# A helical minibinder against an Atribacterota phosphoribosyltransferase

A bulky tryptophan juts from a helix of this phosphoribosyltransferase from Atribacterota, beside a second helix rich in leucine. A 63-residue minibinder was modelled against that surface. Every structure and outcome here reflects a computer's view of the interface, and none was measured in a lab.

Target sequence: MGGSQEGTLVERISWDDFAARVQVLLPLLQGWNPDCIVAVNAEGLLLGGLVNRILQKEVRTMGVREEPWEILWEGIGNLQGKRVAMVSGRFLRESTQEKIEAFLKDRGALSVLKMVILGRKGDYSCFPEKTEKTLFPWEEHATR

Starting binder: MAEIFKEFLEAVEEMAKENKITDEDYKDFGDFLLLAMEAASSGDVDEEELLEFLEKIKKRRRQ

In silico complex, binder last:
């Protein structure tokens, strides 16, 4: 795969790489054994649906905008005493992850596992070395 | 496939904003993602299968 060009403007995660990392994510979630999944935004809902299908875990959802910060929707309810895994299918800044975690703890979550596909921080990241400029397999251009 | 995926994500977002996601919908979301990954990996899956999932979700929204 080694190109002679350094494509610093556009990097794309292949579908094969994405699928392989999702396969690693599932056993980690199973081992941590959350009481429920919080799927963040539409991409996270697809991952949450997959987790629900394979691991039969309850899924709840919230949507956020990072800049300016806003909760666009939430179907979270009461999380009193629950161990929650937050799952994101797109890049989230560390500060956004912290805001989501704070929201979930305010709703009673006992602990929050942060699982992101793209980003440096979190309890698990599928692609920790890739930047926010990286394209997912389904994206044509970066719009972030 | 990028356009089909984009339309699916838009539909999912609208369902979420309207608080209309059922347990069956979550399974369909997972199946769509699984099918998309298989299609991209193998090259054997017709985009028509992905379109069927998209139409299923759109139908639920129209009720």
């Amino acid at each position: 795969m080694g190109g002679s060009q350094e494509g610093t403007l556009v990097e794309r995660i292949s579908w094969d790489d994405f699928a392989a990392r999702v396969q690693v994510l599932l056993p980690l979630l199973q081992g941590w054994n959350p009481d429920c999944i919080v799927a963040v935004n539409a991409e996270g809902l697809l991952l949450g649906g997959l987790v629900n299908r394979i691991l039969q875990k309850e899924v709840r959802t919230m949507g956020v905008r990072e800049e300016p910060w806003e909760i666009l929707w939430e179907g979270i309810g009461n999380l009193q005493g629950k161990r929650v895994a937050m799952v994101s299918g797109r890049f989230l800044r560390e500060s956004t992850q912290e805001k989501i975690e704070a929201f979930l703890k305010d709703r009673g979550a006992l602990s929050v596992l942060k699982m992101v596909i793209l980003g440096r921080k979190g309890d698990y990241s599928c692609f920790p070395e890739k930047t926010e400029k990286t394209l997912f397999p389904w994206e044509e251009h970066a719009t972030r | 496939m990028a356009e089909i995926f984009k339309e699916f994500l838009e539909a999912v977002e609208e369902m979420a904003k309207e608080n209309k996601i059922t347990d069956e919908d979550y399974k369909d979301f997972g199946d769509f993602l699984l099918l998309a990954m298989e299609a991209a990996s193998s090259g054997d899956v017709d985009e028509e299968e992905l379109l069927e999932f998209l139409e299923k979700i759109k139908k639920r929204r129209r009720q």

That tryptophan, the target's Trp15, met both of the binder's first two helices, as did the target's Leu45 and Leu46. Its Trp73 and Trp138 flanked binder helix 1. Each trial placed mutations in the parent, meaning the best binder so far, and was compared with it.

## The leucine-rich helix and its neighbours

In a word, the prediction for trial 1, L9V with Y26R, was worse, and by a wide margin. Binder Leu9 had reached the target's Ala42, Glu43 and Leu46, but the shorter valine kept only Glu43. Binder Tyr26 had rested on the target's Leu45 and Val59, whereas arginine left Leu45 and merely grazed Val59. Both mutations gave up hydrophobic contact, a plausible cause.

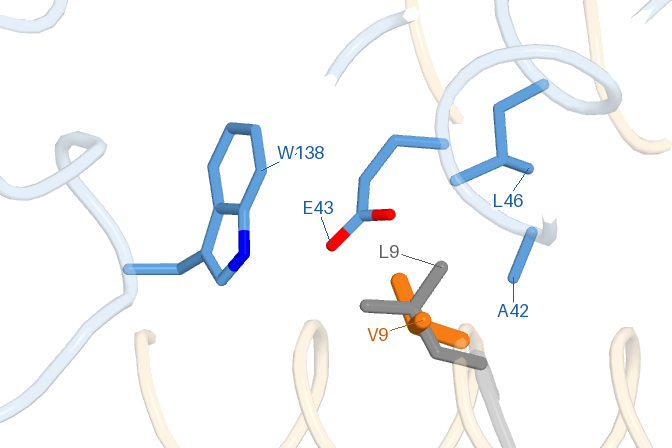
L9V near the target's Ala42, Glu43 and Leu46, with the old side chain gray, the new one orange and target residues blue. Dashes in these pictures mark polar contacts in a single prediction; a bond that most other predictions lack is treated as absent in the text.

Against the parent, trial 2's F5Y, V12M, A16G and Y26D lost heavily on predicted affinity. The variant could not be placed reliably, so its contacts were unknown. Aspartate might have been ill suited beside the target's Leu45 and Val59, and glycine might have loosened helix 1.

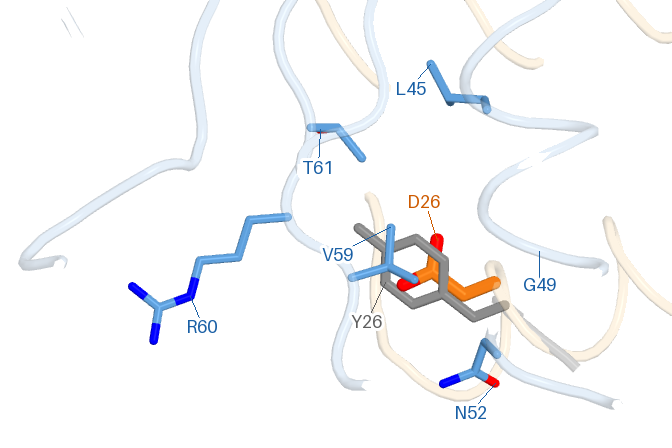
Y26D beside the target's Leu45 and Val59.

Were the binder to take on Y26F and F29L, as in trial 3, a large loss of binding would be expected. Both new side chains kept the old contacts and added the target's Gly49, among other gains. However, binder Phe8, Leu9 and Val12 lost the target's Leu46, Glu43 and Ala42, respectively. A shift of helix 1 may have outweighed the local gains.

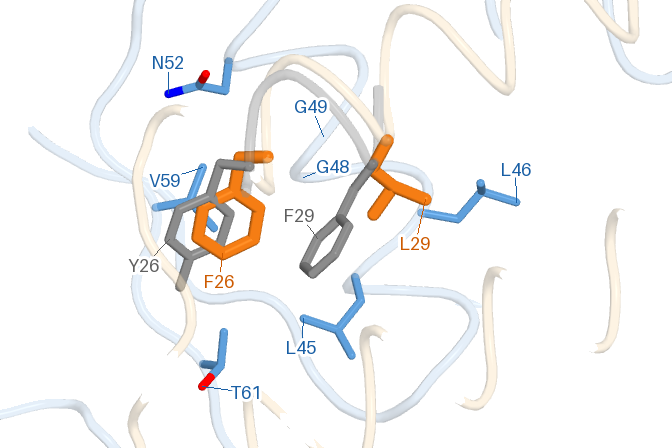
Y26F and F29L near the target's Leu45, Leu46 and Val59.

Trial 4, F29Q with D31S, came out far below the parent in the prediction. Binder Phe29 had covered the target's Leu45 and Leu46, while glutamine offered a hydrogen bond to the Leu45 backbone instead. Serine replaced binder Asp31's salt bridge to the target's Arg53 with a hydrogen bond. These polar contacts apparently did not repay what was lost.

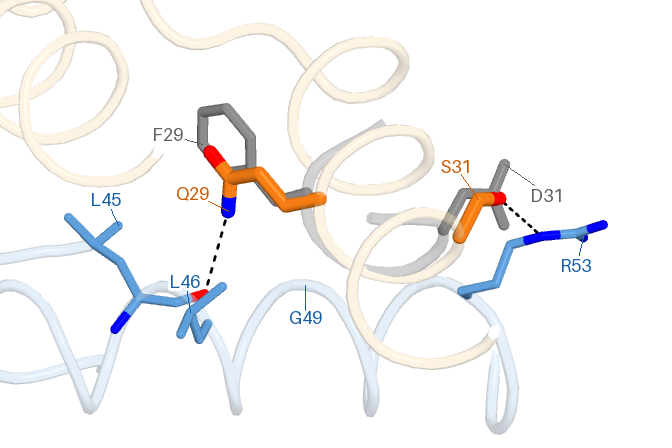
F29Q and D31S with the target's Leu45, Leu46 and Arg53.

## From Trp15 across to Val59

Summed up briefly, the prediction for trial 5, F8K, K17R, K27R and M37L, was much worse. No dependable binding arrangement emerged. F8K put a charge where the binder had touched the target's Leu46, and M37L branched a flexible side chain fitted against the target's Trp15, Phe18 and Ala19. Either could have mattered.

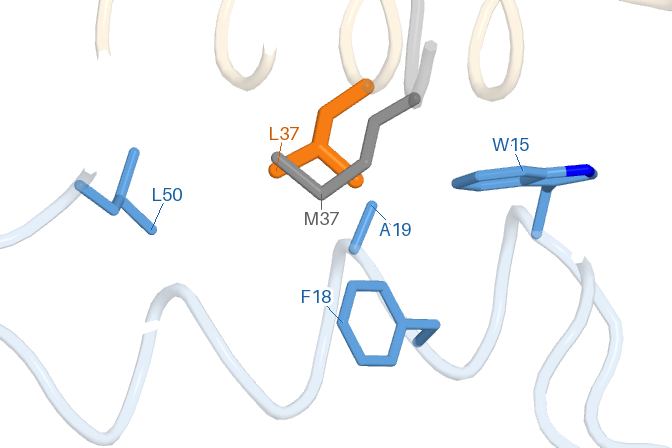
M37L by the target's Trp15, Phe18 and Ala19.

Trial 6's A2L, I21M, Y26A and A40V fell far behind the parent on modelled affinity. The variant's position was again uncertain. Alanine removed the binder's ring from beside the target's Leu45 and Val59, while valine added bulk near the target's Trp15, but their effects could not be separated.

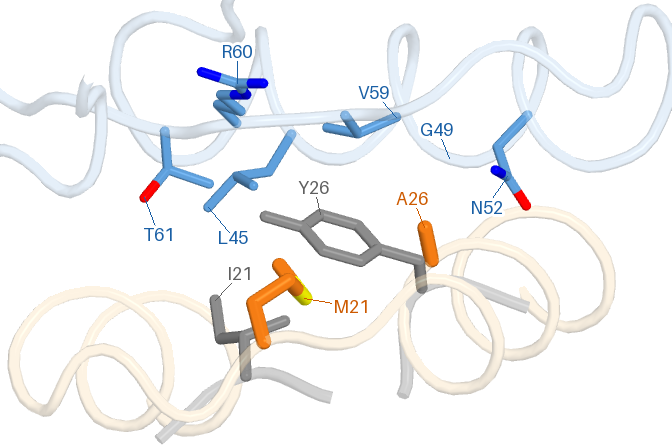
Y26A and I21M near the target's Leu45 and Val59.

Adopting A2L, A16L, Y26I and M37N in trial 7 brought a steep predicted loss of binding. With no trustworthy complex to inspect, explanations were guesses. Polar asparagine seemed a poor substitute for methionine against the target's Trp15 and Phe18, though the other mutations remained suspects too.

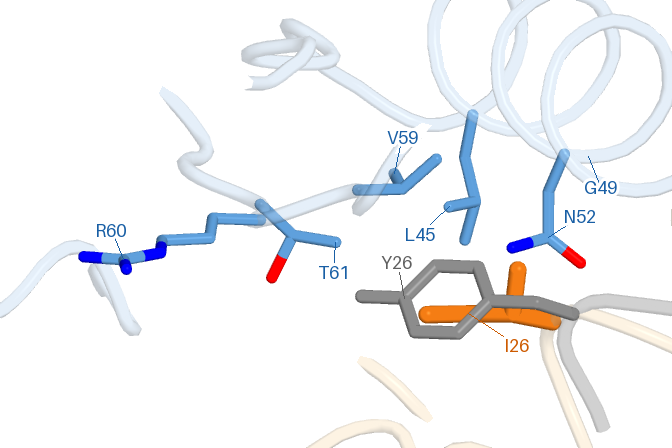
Y26I beside the target's Leu45, Asn52 and Val59.

For trial 8, K27F, G30N, L33S and L34D, the computed comparison with the parent read far worse. The variant found no convincing placement. Binder Leu33 had lain against the target's Leu46 and Leu47, and Gly30 and Leu34 had brushed its Leu50. Making all of these polar probably spoiled a greasy face of helix 2.

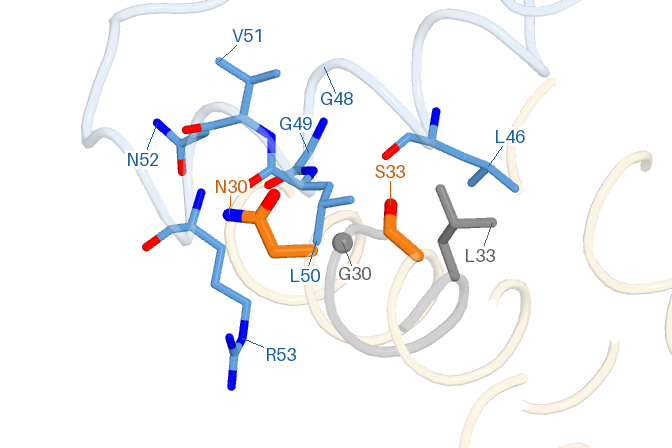
L33S and G30N near the target's Leu46, Gly49 and Leu50, with the variant laid onto the parent's pose.

The short predicted verdict on trial 9, M1L, V12L, F29Y and S41V, was much worse. Binder Leu1 still touched the target's Trp15, and Leu12 traded the target's Ala42 for Leu46. Binder Tyr29 only skimmed the leucines that phenylalanine had covered, perhaps because its hydroxyl was awkward to bury. Valine also removed binder Ser41's hydrogen bond to the target's Asp16.

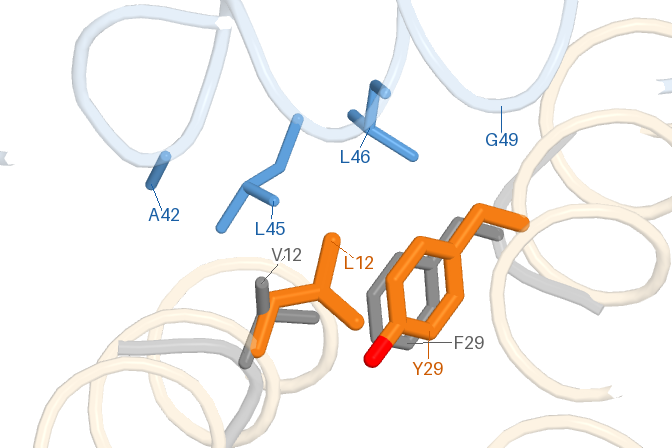
V12L and F29Y against the target's Ala42, Leu45 and Leu46.

## The flanking tryptophans and the ends of helix 1

Against the parent, trial 10's F5V and Y26I won on predicted affinity, and this variant became the new parent. Binder Val5 kept the target's Trp15 and Trp138 but released Leu46, while Ala2 settled against Trp138. Binder Ile26 kept the target's Val59 and exchanged Leu45 for Asn52. The hydrogen bond to the target's Asp16 disappeared. Smaller hydrophobic side chains may have seated the helices more comfortably, though the contacts alone did not explain the gain. Y26I had also appeared in trial 7, so that setback did not rule it out.

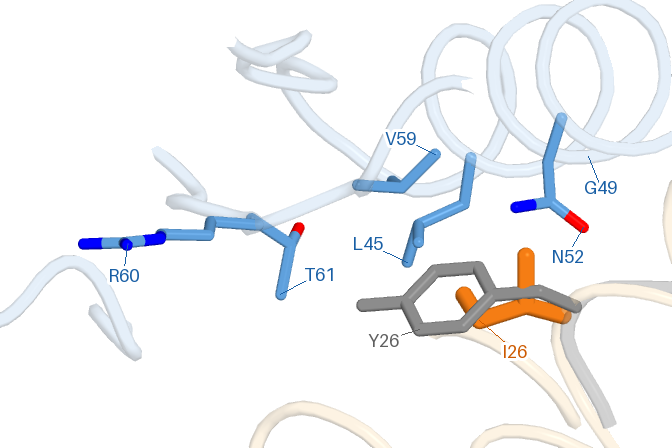
Y26I near the target's Leu45, Asn52 and Val59.

Were this parent to take on V5F, K17R, I26Y and L33F, as in trial 11, binding would be predicted to drop sharply. The restored rings regained the target's Leu46 and Leu45, Arg17 added its Leu72, and Phe33 added its Phe18 and Trp138. Yet binder Ala2 lost the target's Trp138 and Val12 lost its Ala42. The combined bulk may have displaced helix 1.

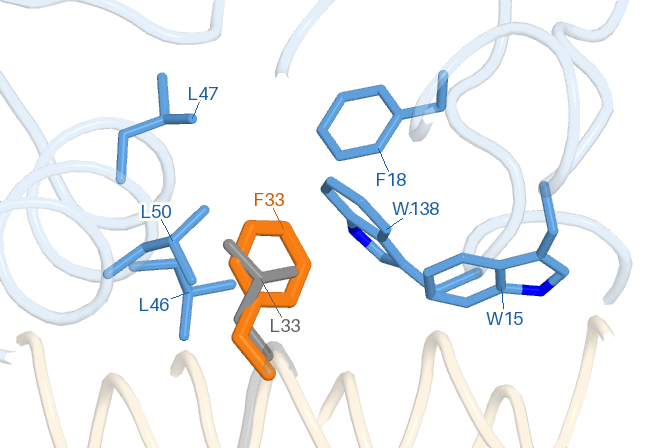
L33F among the target's Phe18, Leu46, Leu47, Leu50 and Trp138.

Trial 12, E3L, V5L, I21L and S41N, ranked below the parent in the prediction. Binder Leu3 removed a like-charge pairing with the target's Glu140 but made no lasting contact. Binder Leu5 and Leu21 kept their predecessors' partners, and Asn41 only brushed the target. These contacts offered no clear explanation.

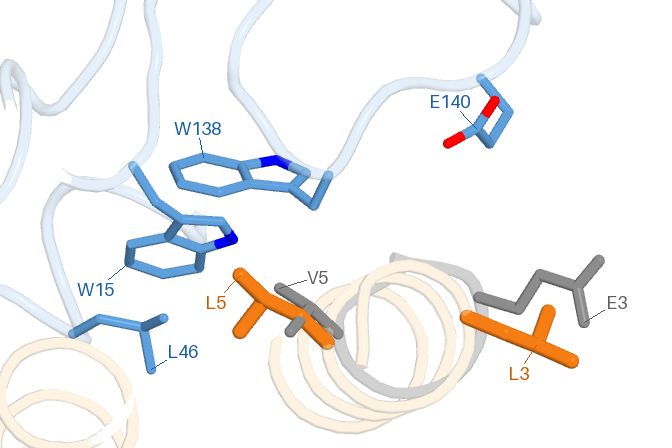
V5L and E3L by the target's Trp15, Trp138 and Glu140.

In a word, trial 13's A2F, A16F, F29I and S41R were predicted to be worse, and greatly so. Binder Phe2 extended from the target's Trp138 to Glu139 and Glu140. Binder Phe16 spread from the target's Trp73 to residues including Ala42 and Leu45, while Ile29 and Arg41 changed little in their contacts. Meanwhile binder Leu9 lost the target's Ala42 and Glu43, and Val12 lost Leu45, suggesting that the new rings had wedged helix 1 away.

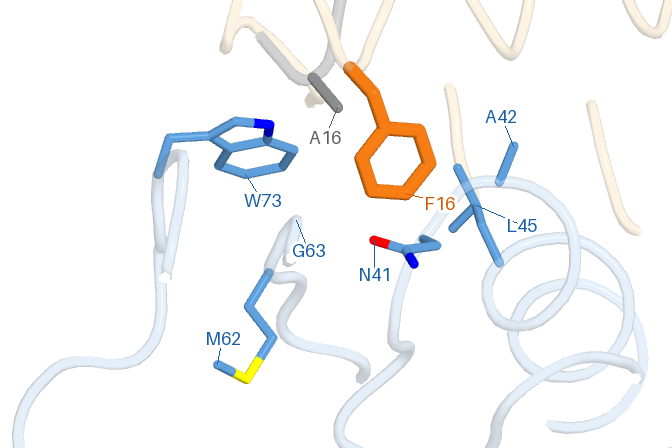
A16F among the target's Ala42, Leu45 and Trp73.

## Around Leu46, Leu50 and Arg53

Trial 14's L33V and A40S lost to the parent on computed affinity. The parent's Leu33 spanned the target's Leu46, Leu47 and Leu50, whereas valine reached only Leu46. Binder Ser40 still touched the target's Trp15, as alanine had, making the shortened side chain at 33 the likelier cause.

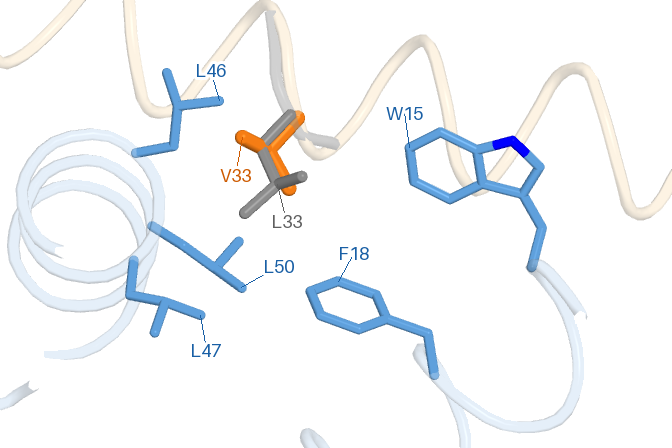
L33V facing the target's Leu46, Leu47 and Leu50.

Taking on V12I, K17L, D31K and A40G in trial 15 improved predicted binding, and all were carried forward in a new parent. Binder Ile12 added the target's Leu46 to Ala42 and Leu45, and Leu17 added its Leu72 to Trp73. Binder Gly40 eased off the target's Trp15, Met37 gained its Leu50, and Ser41 recovered the hydrogen bond to its Asp16. Binder Lys31 lay against the target's Arg53, replacing a salt bridge with like charges. Better hydrophobic fit may have outweighed that repulsion, though no mutation was tested alone.

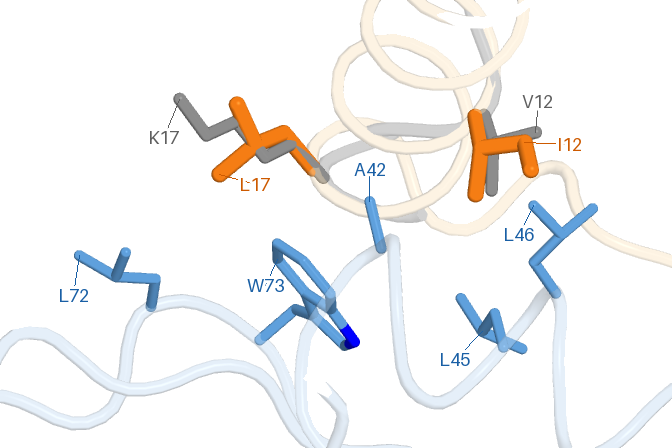
V12I and K17L with the target's Ala42, Leu45, Leu46, Leu72 and Trp73.

For trial 16, L17K, K31D, L33A and S41V, the modelled comparison with the parent read worse. Binder Asp31 restored the salt bridge to the target's Arg53, but Lys17 lost its Leu72, Ala33 lost its Leu47 and Leu50, and Val41 exchanged the Asp16 hydrogen bond for contact with Trp15. The salt bridge apparently could not compensate.

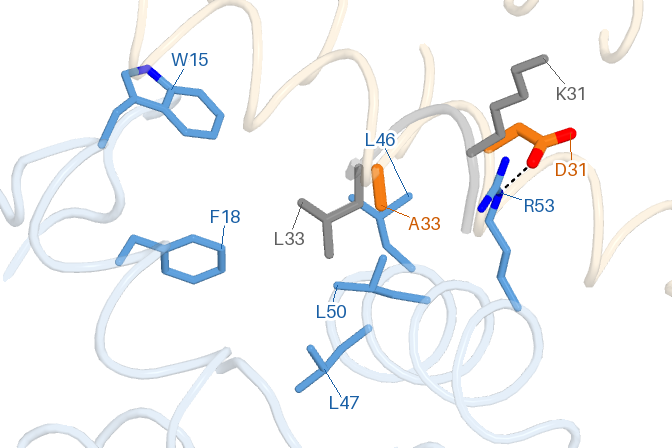
L33A and K31D near the target's Leu46, Leu47, Leu50 and Arg53.

Put briefly, the prediction for trial 17, G30N with L33V, was far worse. The binder could not be positioned with any certainty. L33V had accompanied a milder loss in trial 14, on the previous parent, so suspicion fell on asparagine crowding the target's Gly49, Leu50 and Arg53, which binder Gly30 had lightly brushed.

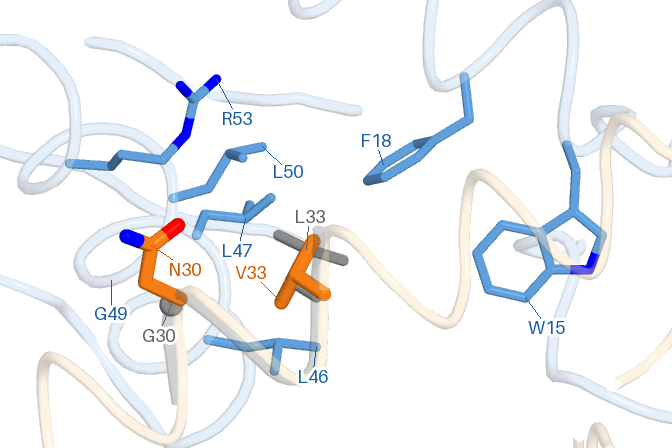
L33V and G30N near the target's Leu46, Gly49, Leu50 and Arg53.

Against the parent, trial 18's L33A and L34Y lost on predicted affinity. Binder Ala33 gave up the target's Leu47, Tyr34 only grazed the target's Leu50 and Arg53 where leucine had nestled, and Phe29 lost the target's Leu46. Helix 2 seemed to fit less snugly.

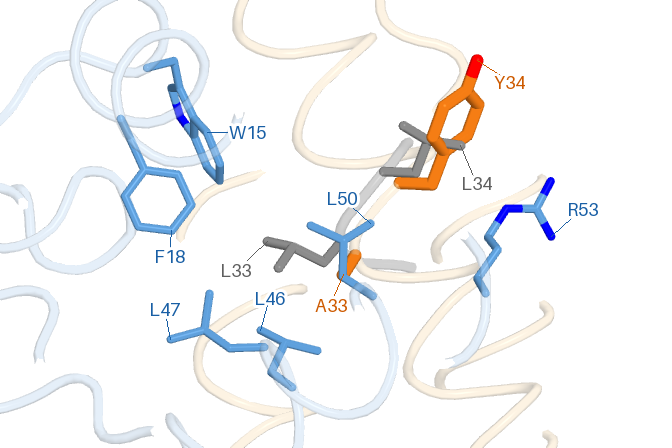
L33A and L34Y beside the target's Leu46, Leu47, Leu50 and Arg53.

## What the target wants from a binder

The best design came from trial 15 and carried F5V, V12I, K17L, Y26I, D31K and A40G. It was predicted to bind better than the start, with a confidently modelled interface.

Final binder: MAEIVKEFLEAIEEMALENKITDEDIKDFGKFLLLAMEAGSSGDVDEEELLEFLEKIKKRRRQ

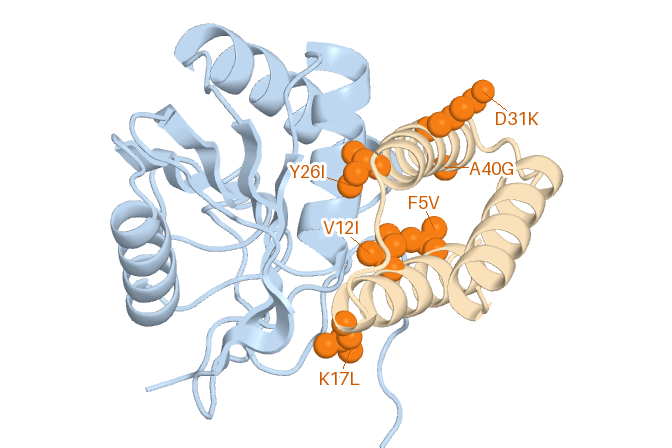
The whole final complex, with the target pale blue, the binder pale orange and side chains that differ from the start as orange spheres.

The predictions favored a closely fitted hydrophobic face over the target's Leu45, Leu46, Leu47 and Leu50, supplied by binder Phe8, Leu9, Ile12, Ile21, Phe29, Leu33 and Leu34. Every variant that replaced binder Phe29 or Leu33 fared worse, though always with other mutations present.

Around that core, they favored modest nonpolar side chains: binder Val5 between the target's Trp15 and Trp138, Leu17 on its Leu72 and Trp73, Ile26 on its Val59, and Met37 against its Trp15 and Phe18. Binder positions 2, 16, 30 and 40 stayed small in the best design, and a salt bridge to the target's Arg53 appeared dispensable.

The predictions argued against polar groups in the core, shorter side chains at binder position 33, and added bulk that won local contacts while drawing helix 1 away from the target's Ala42.